How do you grip a protein whose exposed helices are covered in charge? On this target, a carboxymuconolactone decarboxylase-like domain-containing protein from Bacillota, lysines sit close to acidic side chains, so a group that attracts one neighbour may repel the next. Polar atoms that lose their water also need new partners.

Target: MSYIDERKENGEMNKELVKSAPEIMKAFGDLHAEYTKESATTLVEKEMVALGISITIKCIPCMLAHITSFKKAGGTREQLVDVIKTCILMNGGPGTAYGAKALKMYDELD

Starting antibody Fv: VH: EVQLVESGAEVKKPGASVKVSCKASGYDIDDDDMTWVRQAPGQGLEWMGWILTYDGLMNYAQRLQGRVTMTTDTSTSTAYMELRSLRSDDTAVYYCARIIYRIRGENVNALDPWGQGTLVTVSS VL: DIQMTQSPSSLSASVGDRVTITCRASQSVRKKLNWYQQKPGKAPKLLISAASILLSGVPSRFSGSGSGTDFTLTISSLQPDDFATYYCQQSYDSPYTFGQGTKLEIK

A model of the two together, with the target as the first chain:
Amino acid sequence: MSYIDERKENGEMNKELVKSAPEIMKAFGDLHAEYTKESATTLVEKEMVALGISITIKCIPCMLAHITSFKKAGGTREQLVDVIKTCILMNGGPGTAYGAKALKMYDELD
Amino acid sequence: EVQLVESGAEVKKPGASVKVSCKASGYDIDDDDMTWVRQAPGQGLEWMGWILTYDGLMNYAQRLQGRVTMTTDTSTSTAYMELRSLRSDDTAVYYCARIIYRIRGENVNALDPWGQGTLVTVSS
Amino acid sequence: DIQMTQSPSSLSASVGDRVTITCRASQSVRKKLNWYQQKPGKAPKLLISAASILLSGVPSRFSGSGSGTDFTLTISSLQPDDFATYYCQQSYDSPYTFGQGTKLEIK
Repeated sequence: MSYIDERKENGEMNKELVKSAPEIMKAFGDLHAEYTKESATTLVEKEMVALGISITIKCIPCMLAHITSFKKAGGTREQLVDVIKTCILMNGGPGTAYGAKALKMYDELD
Repeated sequence: EVQLVESGAEVKKPGASVKVSCKASGYDIDDDDMTWVRQAPGQGLEWMGWILTYDGLMNYAQRLQGRVTMTTDTSTSTAYMELRSLRSDDTAVYYCARIIYRIRGENVNALDPWGQGTLVTVSS
Repeated sequence: DIQMTQSPSSLSASVGDRVTITCRASQSVRKKLNWYQQKPGKAPKLLISAASILLSGVPSRFSGSGSGTDFTLTISSLQPDDFATYYCQQSYDSPYTFGQGTKLEIK
């Protein structure tokens, strides 16, 4: 199964969660809107931080979502490599394993 | 060709609800996010909110909180906007529009294309 | 919310005239500003993004400029097809608000 397919599956599961818990998921959407507002950091910079966190906690669904947002915001492959270097410095082996997955997601996801 | 085709005009009474559909063709609705905008007769454009069509996360204009729901149906490539507890000042043309995030390397968050618009008339 | 104020509210001009429409934001939106054209009975059409980037298929007589709080849309030589209402929209912070519109009438 490609990461394109996995992302679609995660999205469909999340839509079912939205149907099942609409109020909390509405509040989460508002949090997302606040997160994307212009501030001291650009959206690309925010997504780089989110990717560092997502790789570190080993959340594949989070990585898929944030790679998507990162690319939409104009994040480059070279910037992602720099995030991965930090993950390797801080996490060692897991940083390499999940960093490699993030890089493949970037290359596969549109 | 990317197109958004909206449902037909509706006449409603105060207190009723309306659900406007927006069918996407020429692309998968899950690939791009959607904004809803309305325009009262003779008035300007009012941003209503967005939905991330892929996972269903949404953000609504504060003025519409509690009355609006935006959803998608991937199987029919259709987005929906439901407005409840209608009032006469909800009379407007309702547009769906696809969000474009980047043009020539710049982050823009612009709206293209738009649906043709759905007139909703709320009258007693 | 960021308020967008357009001027003038309406404007009459002749074919061949140079037309300038202004848009002012209540706070800096950097270059996150879009311009739309709307003809009667039609949906808006995106003309310009990021203050100055013309979309493909938009005639070169249209141009945009500005940054921060003050923006302009210019039509260098007005054509009959250009009579419409023009809207600016900031895309800096949600809610992504629109200006109130400028109606351009051709004499």

Every structure and outcome here is computed rather than measured. Numbering runs sequentially along each chain. Binder residues are marked VH or VL, and unmarked residues belong to the target. Each variant is compared with the parent, the best design so far.

## Variant 1: VH 54

Problem: VH Y54, in CDR-H2, rests against R7 and G11. Does swapping Y to M at position 54 weaken the interaction?

Solution: No, the predicted interaction tightens, and this becomes the parent. Methionine keeps both contacts and reaches K8, while VH D55 gains a salt bridge to R7. A flexible chain probably fits along these long side chains better than a rigid ring.

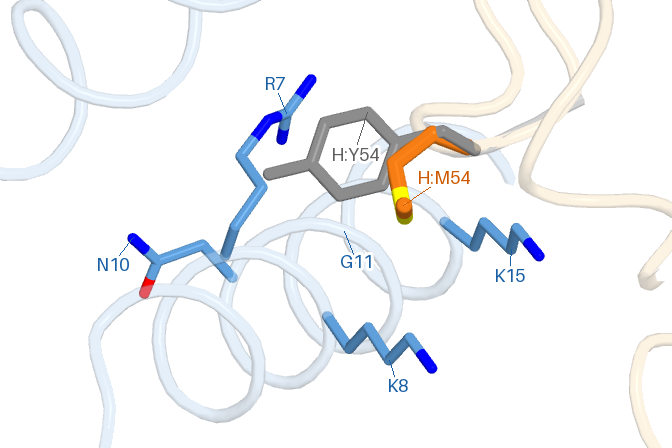
VH Y to M at position 54 near R7, K8 and G11, with the old side chain gray, the new one orange and target residues blue. Throughout, dashed lines are the polar contacts of just the one model drawn; a bond that most other predictions lack is treated as absent in the text.

## Variant 2: VH 55, 56 and 101

Problem: VH D55 pairs with R7 and hydrogen bonds to N14, VH G56 grazes K15 and V18, and VH Y101 leans on K72. Where does a variant land with D to S at position 55, G to R at 56 and Y to P at 101?

Solution: Far below the parent, with no reliable predicted pose. Removing an acid and adding arginine near R7 and K15 may spoil the charge match, though proline could also distort CDR-H3.

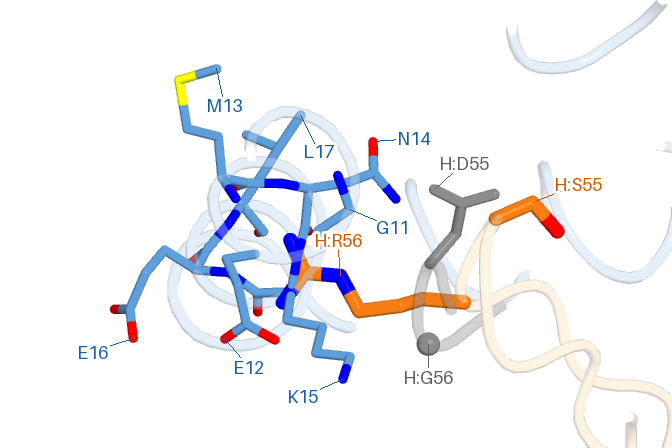
VH G to R at position 56 and D to S at 55, laid onto the parent's pose near N14 and K15.

## Variant 3: VH 34, 54 and 58

Problem: VH M34 has no steady target contact, VH M54 meets R7, K8 and G11, and VH M58 touches K26. What happens to the bound state with M to I at position 34, M to Y at 54 and M to P at 58?

Solution: It is predicted to be strongly destabilised, and the pose becomes uncertain. The swaps undo the earlier gain and add a proline that may strain CDR-H2, but their effects cannot be separated.

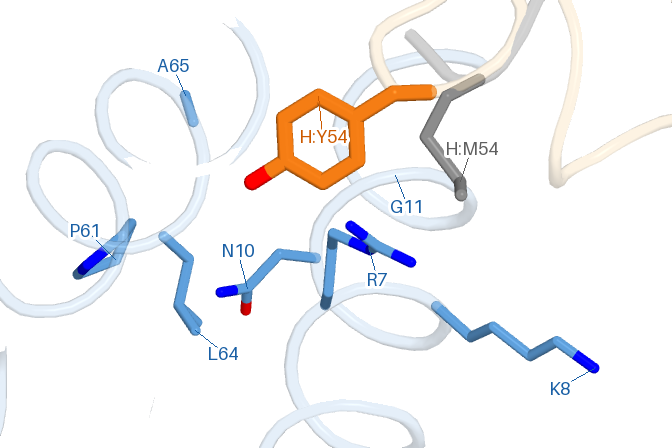
VH M to Y at position 54 near R7, K8 and G11.

## Variant 4: VH 102

Problem: VH R102, in CDR-H3, lies against G74. Does R to T at position 102 make the binder stick better?

Solution: No, predicted binding stays roughly where it was, and the parent stands. Threonine hydrogen bonds to the K72 backbone, apparently a fair trade. Positive charge seems dispensable here.

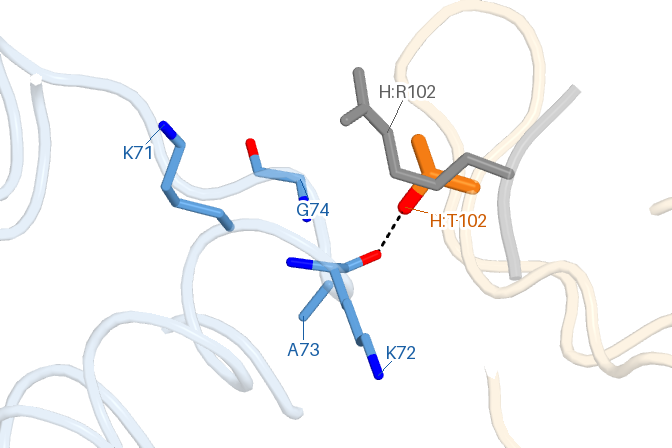
VH R to T at position 102 beside K72, A73 and G74.

## Variant 5: VH 59

Problem: VH N59 hydrogen bonds to D30 and touches A33. Would N to R at position 59 be worth keeping?

Solution: No, predicted binding declines sharply. Arginine still touches A33, but the hydrogen bond goes and no salt bridge replaces it. VH W50, L52 and D55 also lose contacts, suggesting that the longer chain disturbs the surrounding fit.

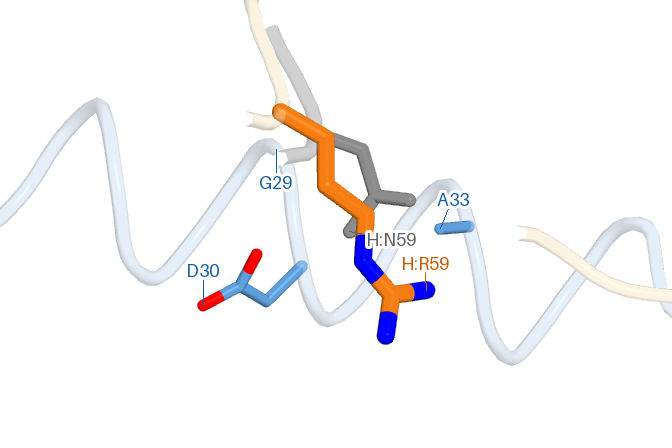
VH N to R at position 59 beside D30 and A33.

## Variant 6: VH 56 and 101, VL 94

Problem: VH G56 skims K15 and V18, VH Y101 contacts K72, and VL S94 brushes K37. Do G to N at VH position 56, Y to F at VH 101 and S to A at VL 94 weaken the interaction?

Solution: Yes, the modelled interaction weakens. VH N56 hydrogen bonds to N14 and the G11 backbone, VH F101 keeps K72, and VL A94 has no steady partner. However, VH D30 loses its salt bridge to K15, and VH L52 leaves H32. The new bonds may come at the cost of shifting the loop.

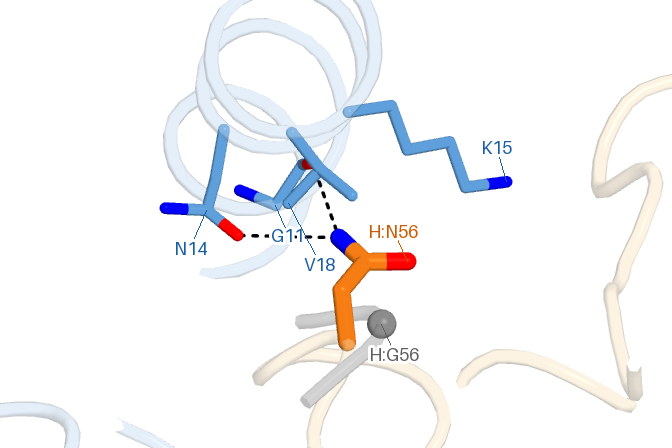
VH G to N at position 56 among G11, N14, K15 and V18.

## Variant 7: VH 59, VL 93

Problem: VH N59 bonds to D30, while VL D93 touches K37 and bonds to the E38 backbone. Where do N to G at VH position 59 and D to G at VL 93 land this variant?

Solution: Far below the parent, without a trustworthy predicted pose. Glycine has no side chain, so the likely cost is losing polar anchors on both chains at once.

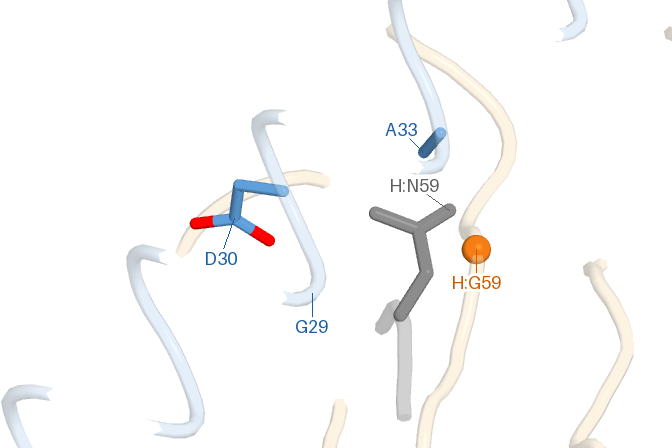
VH N to G at position 59 near D30 and A33.

## Variant 8: VH 33 and 56

Problem: VH D33 forms a salt bridge with K72, and VH G56 sits lightly by K15 and V18. How do D to S at position 33 and G to A at 56 affect the bound state?

Solution: It is destabilised in the prediction. VH S33 loses K72. VH A56 meets N14, but VH T53 loses its backbone hydrogen bond to K15. The missing charge could matter, or even a methyl group may crowd the loop.

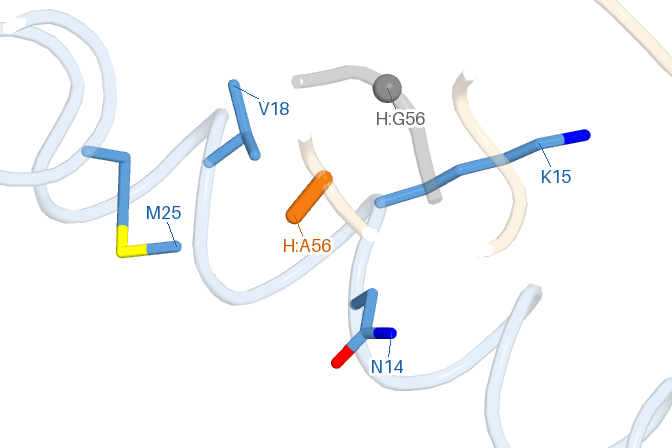
VH G to A at position 56 near N14, K15 and V18.

## Variant 9: VH 28, VL 30 and 93

Problem: VH D28 pairs with K8, VL R30 pairs with E38, and VL D93 contacts K37 and the E38 backbone. Does the binder stick better with D to A at VH position 28, R to Y at VL 30 and D to E at VL 93?

Solution: Yes, predicted binding improves, and all three swaps join the parent. VH A28 leaves the target, VL Y30 lies against E38, and VL E93 forms a salt bridge with K37, plausibly thanks to its extra reach. The original bridges go, as do those from VH D30 and D33, though a repulsion between VH D30 and E12 also disappears. Exposed salt bridges may be worth little individually, but no single swap can take the credit.

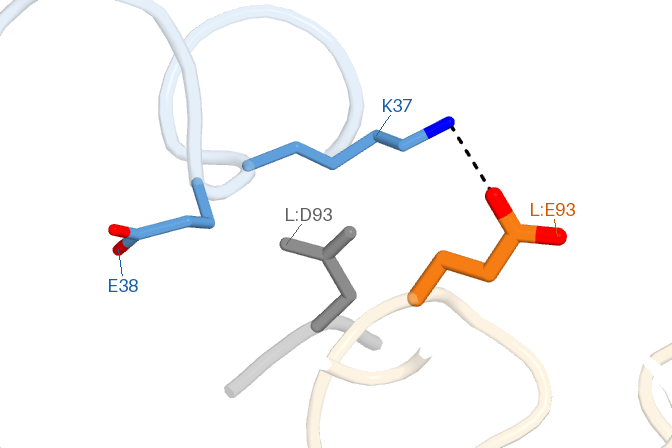
VL D to E at position 93 beside K37 and E38.

## Variant 10: VH 31, 57 and 107

Problem: VH D31 and N107 hydrogen bond to K72 and A73 respectively, and VH L57 nestles against F28, G29 and H32. Are D to L at position 31, L to Y at 57 and N to L at 107 worth adopting?

Solution: No, predicted binding falls steeply, and no dependable pose emerges. Leucine side chains cannot hydrogen bond, and tyrosine may be too large for the hydrophobic patch. Either could contribute.

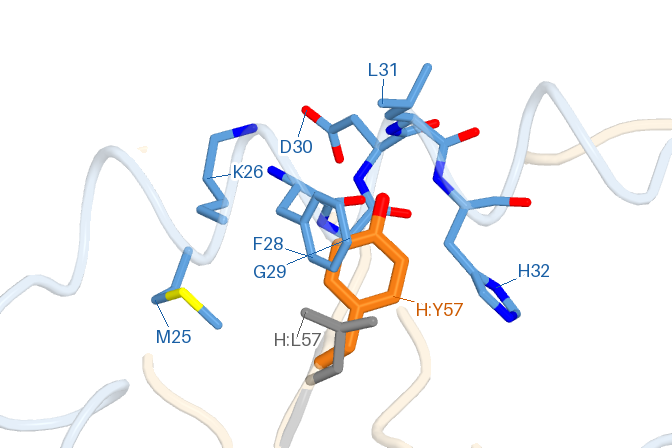
VH L to Y at position 57, laid onto the parent's pose near F28, G29 and H32.

## Variant 11: VH 102

Problem: VH R102 now touches A73 and G74 and bonds to the A73 backbone. Does R to W at position 102 weaken the interaction?

Solution: Yes, it is predicted to weaken. Tryptophan covers K72, A73 and G74, and VH D33 regains its salt bridge, but the A73 bond goes, along with backbone bonds from VH D31 and D55. Since threonine was tolerated, rigid bulk is a likelier cause than lost charge.

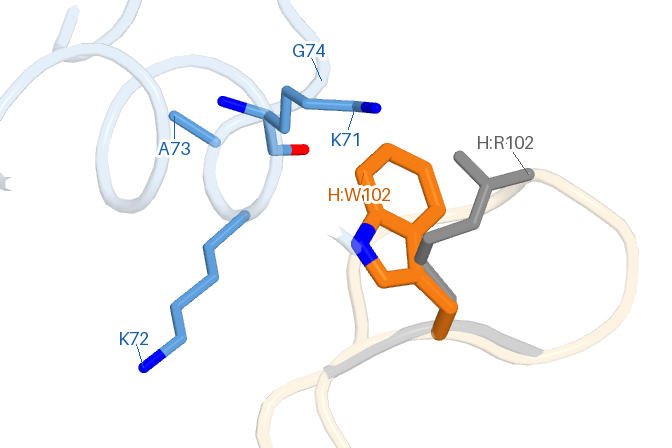
VH R to W at position 102 near K72, A73 and G74, with the parent laid onto the new pose.

## Variant 12: VH 50, VL 92

Problem: VH W50 touches A33, and VL Y92 rests on E38. Where does the variant with W to L at VH position 50 and Y to Q at VL 92 land?

Solution: Above the parent in predicted binding, so both swaps carry forward. VH L50 makes no steady target contact, and VH R102 loses its hydrogen bond. VL Q92 stays against E38 and adds a bond to its backbone. A neutral amide plausibly suits this acidic loop, though removing tryptophan's bulk may also help.

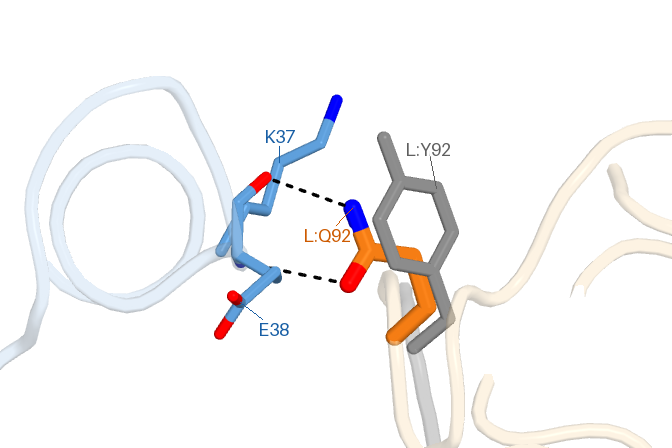
VL Y to Q at position 92 beside K37 and E38.

## Variant 13: VH 59

Problem: VH N59 still bonds to D30 and touches A33. What does N to Y at position 59 do to the bound state?

Solution: The prediction shows strong destabilisation. Tyrosine keeps A33 but misses D30, and VH M58 loses V18 and K26. Together with the arginine and glycine results, this suggests the spot needs a compact hydrogen bonding group.

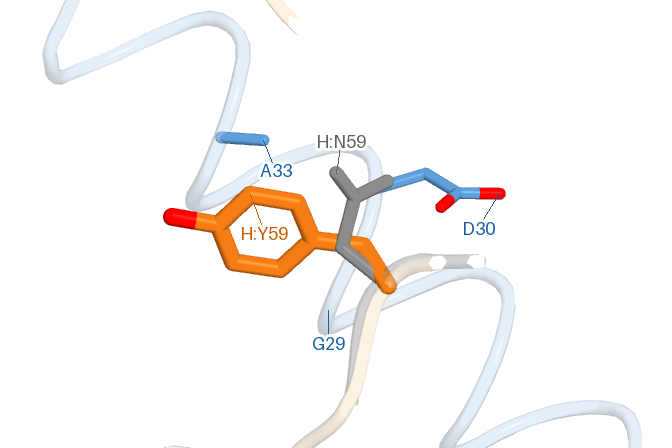
VH N to Y at position 59 beside D30 and A33.

## Variant 14: VH 107, VL 92 and 96

Problem: VH N107 and VL Q92 bond to the backbones of A73 and E38 respectively, and VL Y96 grazes A33 and T36. Do N to E at VH position 107, Q to E at VL 92 and Y to V at VL 96 improve the grip?

Solution: No, predicted binding is much worse. Both backbone bonds vanish, both new glutamates sit near E38, and VL V96 has no steady contact. Repulsion between acids is the likely explanation.

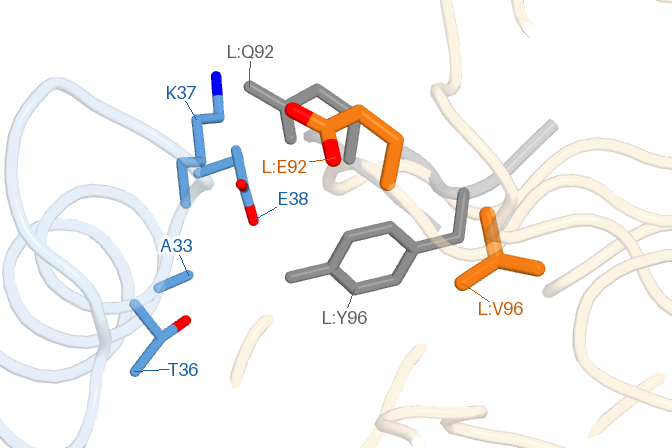
VL Q to E at position 92 and Y to V at 96 near A33, T36, K37 and E38.

## Variant 15: VH 56 and 102

Problem: VH G56 just reaches K15 and V18, while VH R102 lies along K72, A73 and G74. Are G to F at position 56 and R to T at 102 worth keeping?

Solution: No, predicted binding declines. VH F56 presses against K15 and V18, and VH T102 bonds to the K72 backbone, but VH D31 and T53 lose backbone bonds. Threonine alone was neutral in an earlier parent, so suspicion falls on replacing glycine, whose small size or flexibility the loop may need.

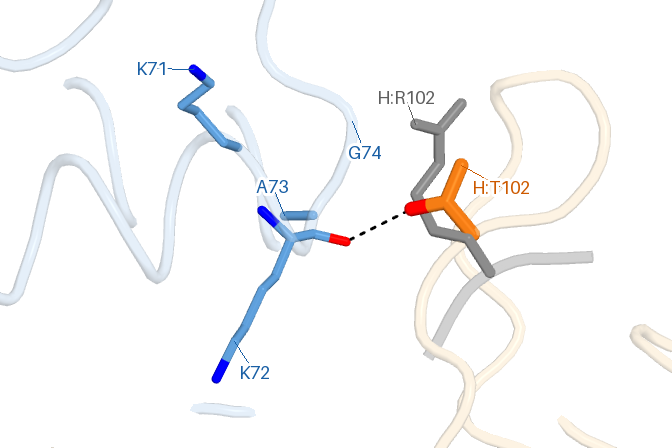
VH R to T at position 102 near K71, K72, A73 and G74.

## What the target wants

The best design is variant 12, predicted to bind far better than the start, with a confidently modelled interface. It carries the swaps from variants 1, 9 and 12.

Final design: VH: EVQLVESGAEVKKPGASVKVSCKASGYAIDDDDMTWVRQAPGQGLEWMGLILTMDGLMNYAQRLQGRVTMTTDTSTSTAYMELRSLRSDDTAVYYCARIIYRIRGENVNALDPWGQGTLVTVSS VL: DIQMTQSPSSLSASVGDRVTITCRASQSVYKKLNWYQQKPGKAPKLLISAASILLSGVPSRFSGSGSGTDFTLTISSLQPDDFATYYCQQSQESPYTFGQGTKLEIK

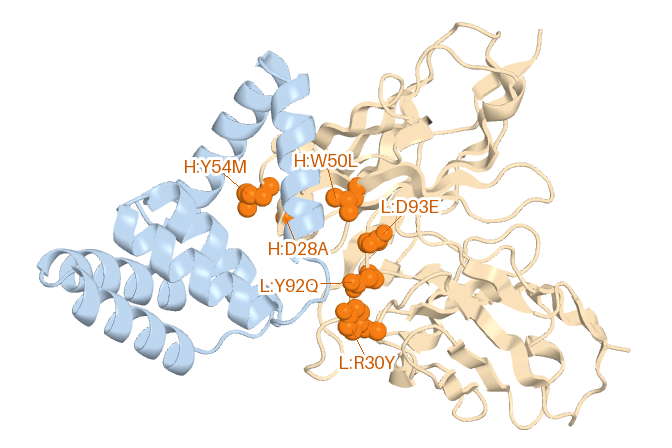
The whole final complex, with the target pale blue, the binder pale orange and side chains that differ from the start as orange spheres.

The predictions favor a closely fitted CDR-H2: flexible VH M54 along R7 and K8, acidic VH D55 facing R7, hydrophobic VH L52, L57 and M58 against H32, F28 and V18, and compact VH N59 bonding to D30. Framework threonines VH T72 and T74 add hydrogen bonds to K15. Every variant replacing VH G56 fares worse, though always alongside other swaps.

At the K37 and E38 loop, the favored combination is aromatic VL Y30, basic VL K32 and neutral VL Q92 around E38, with acidic VL E93 reaching K37. Near K72 to G74, it is polar VH D31 and N107, with arginine or threonine at VH 102.

The predictions argue against large side chains at VH 59, tryptophan at VH 102, new acids near E38, and added contacts that cost the hydrogen bonds already in place.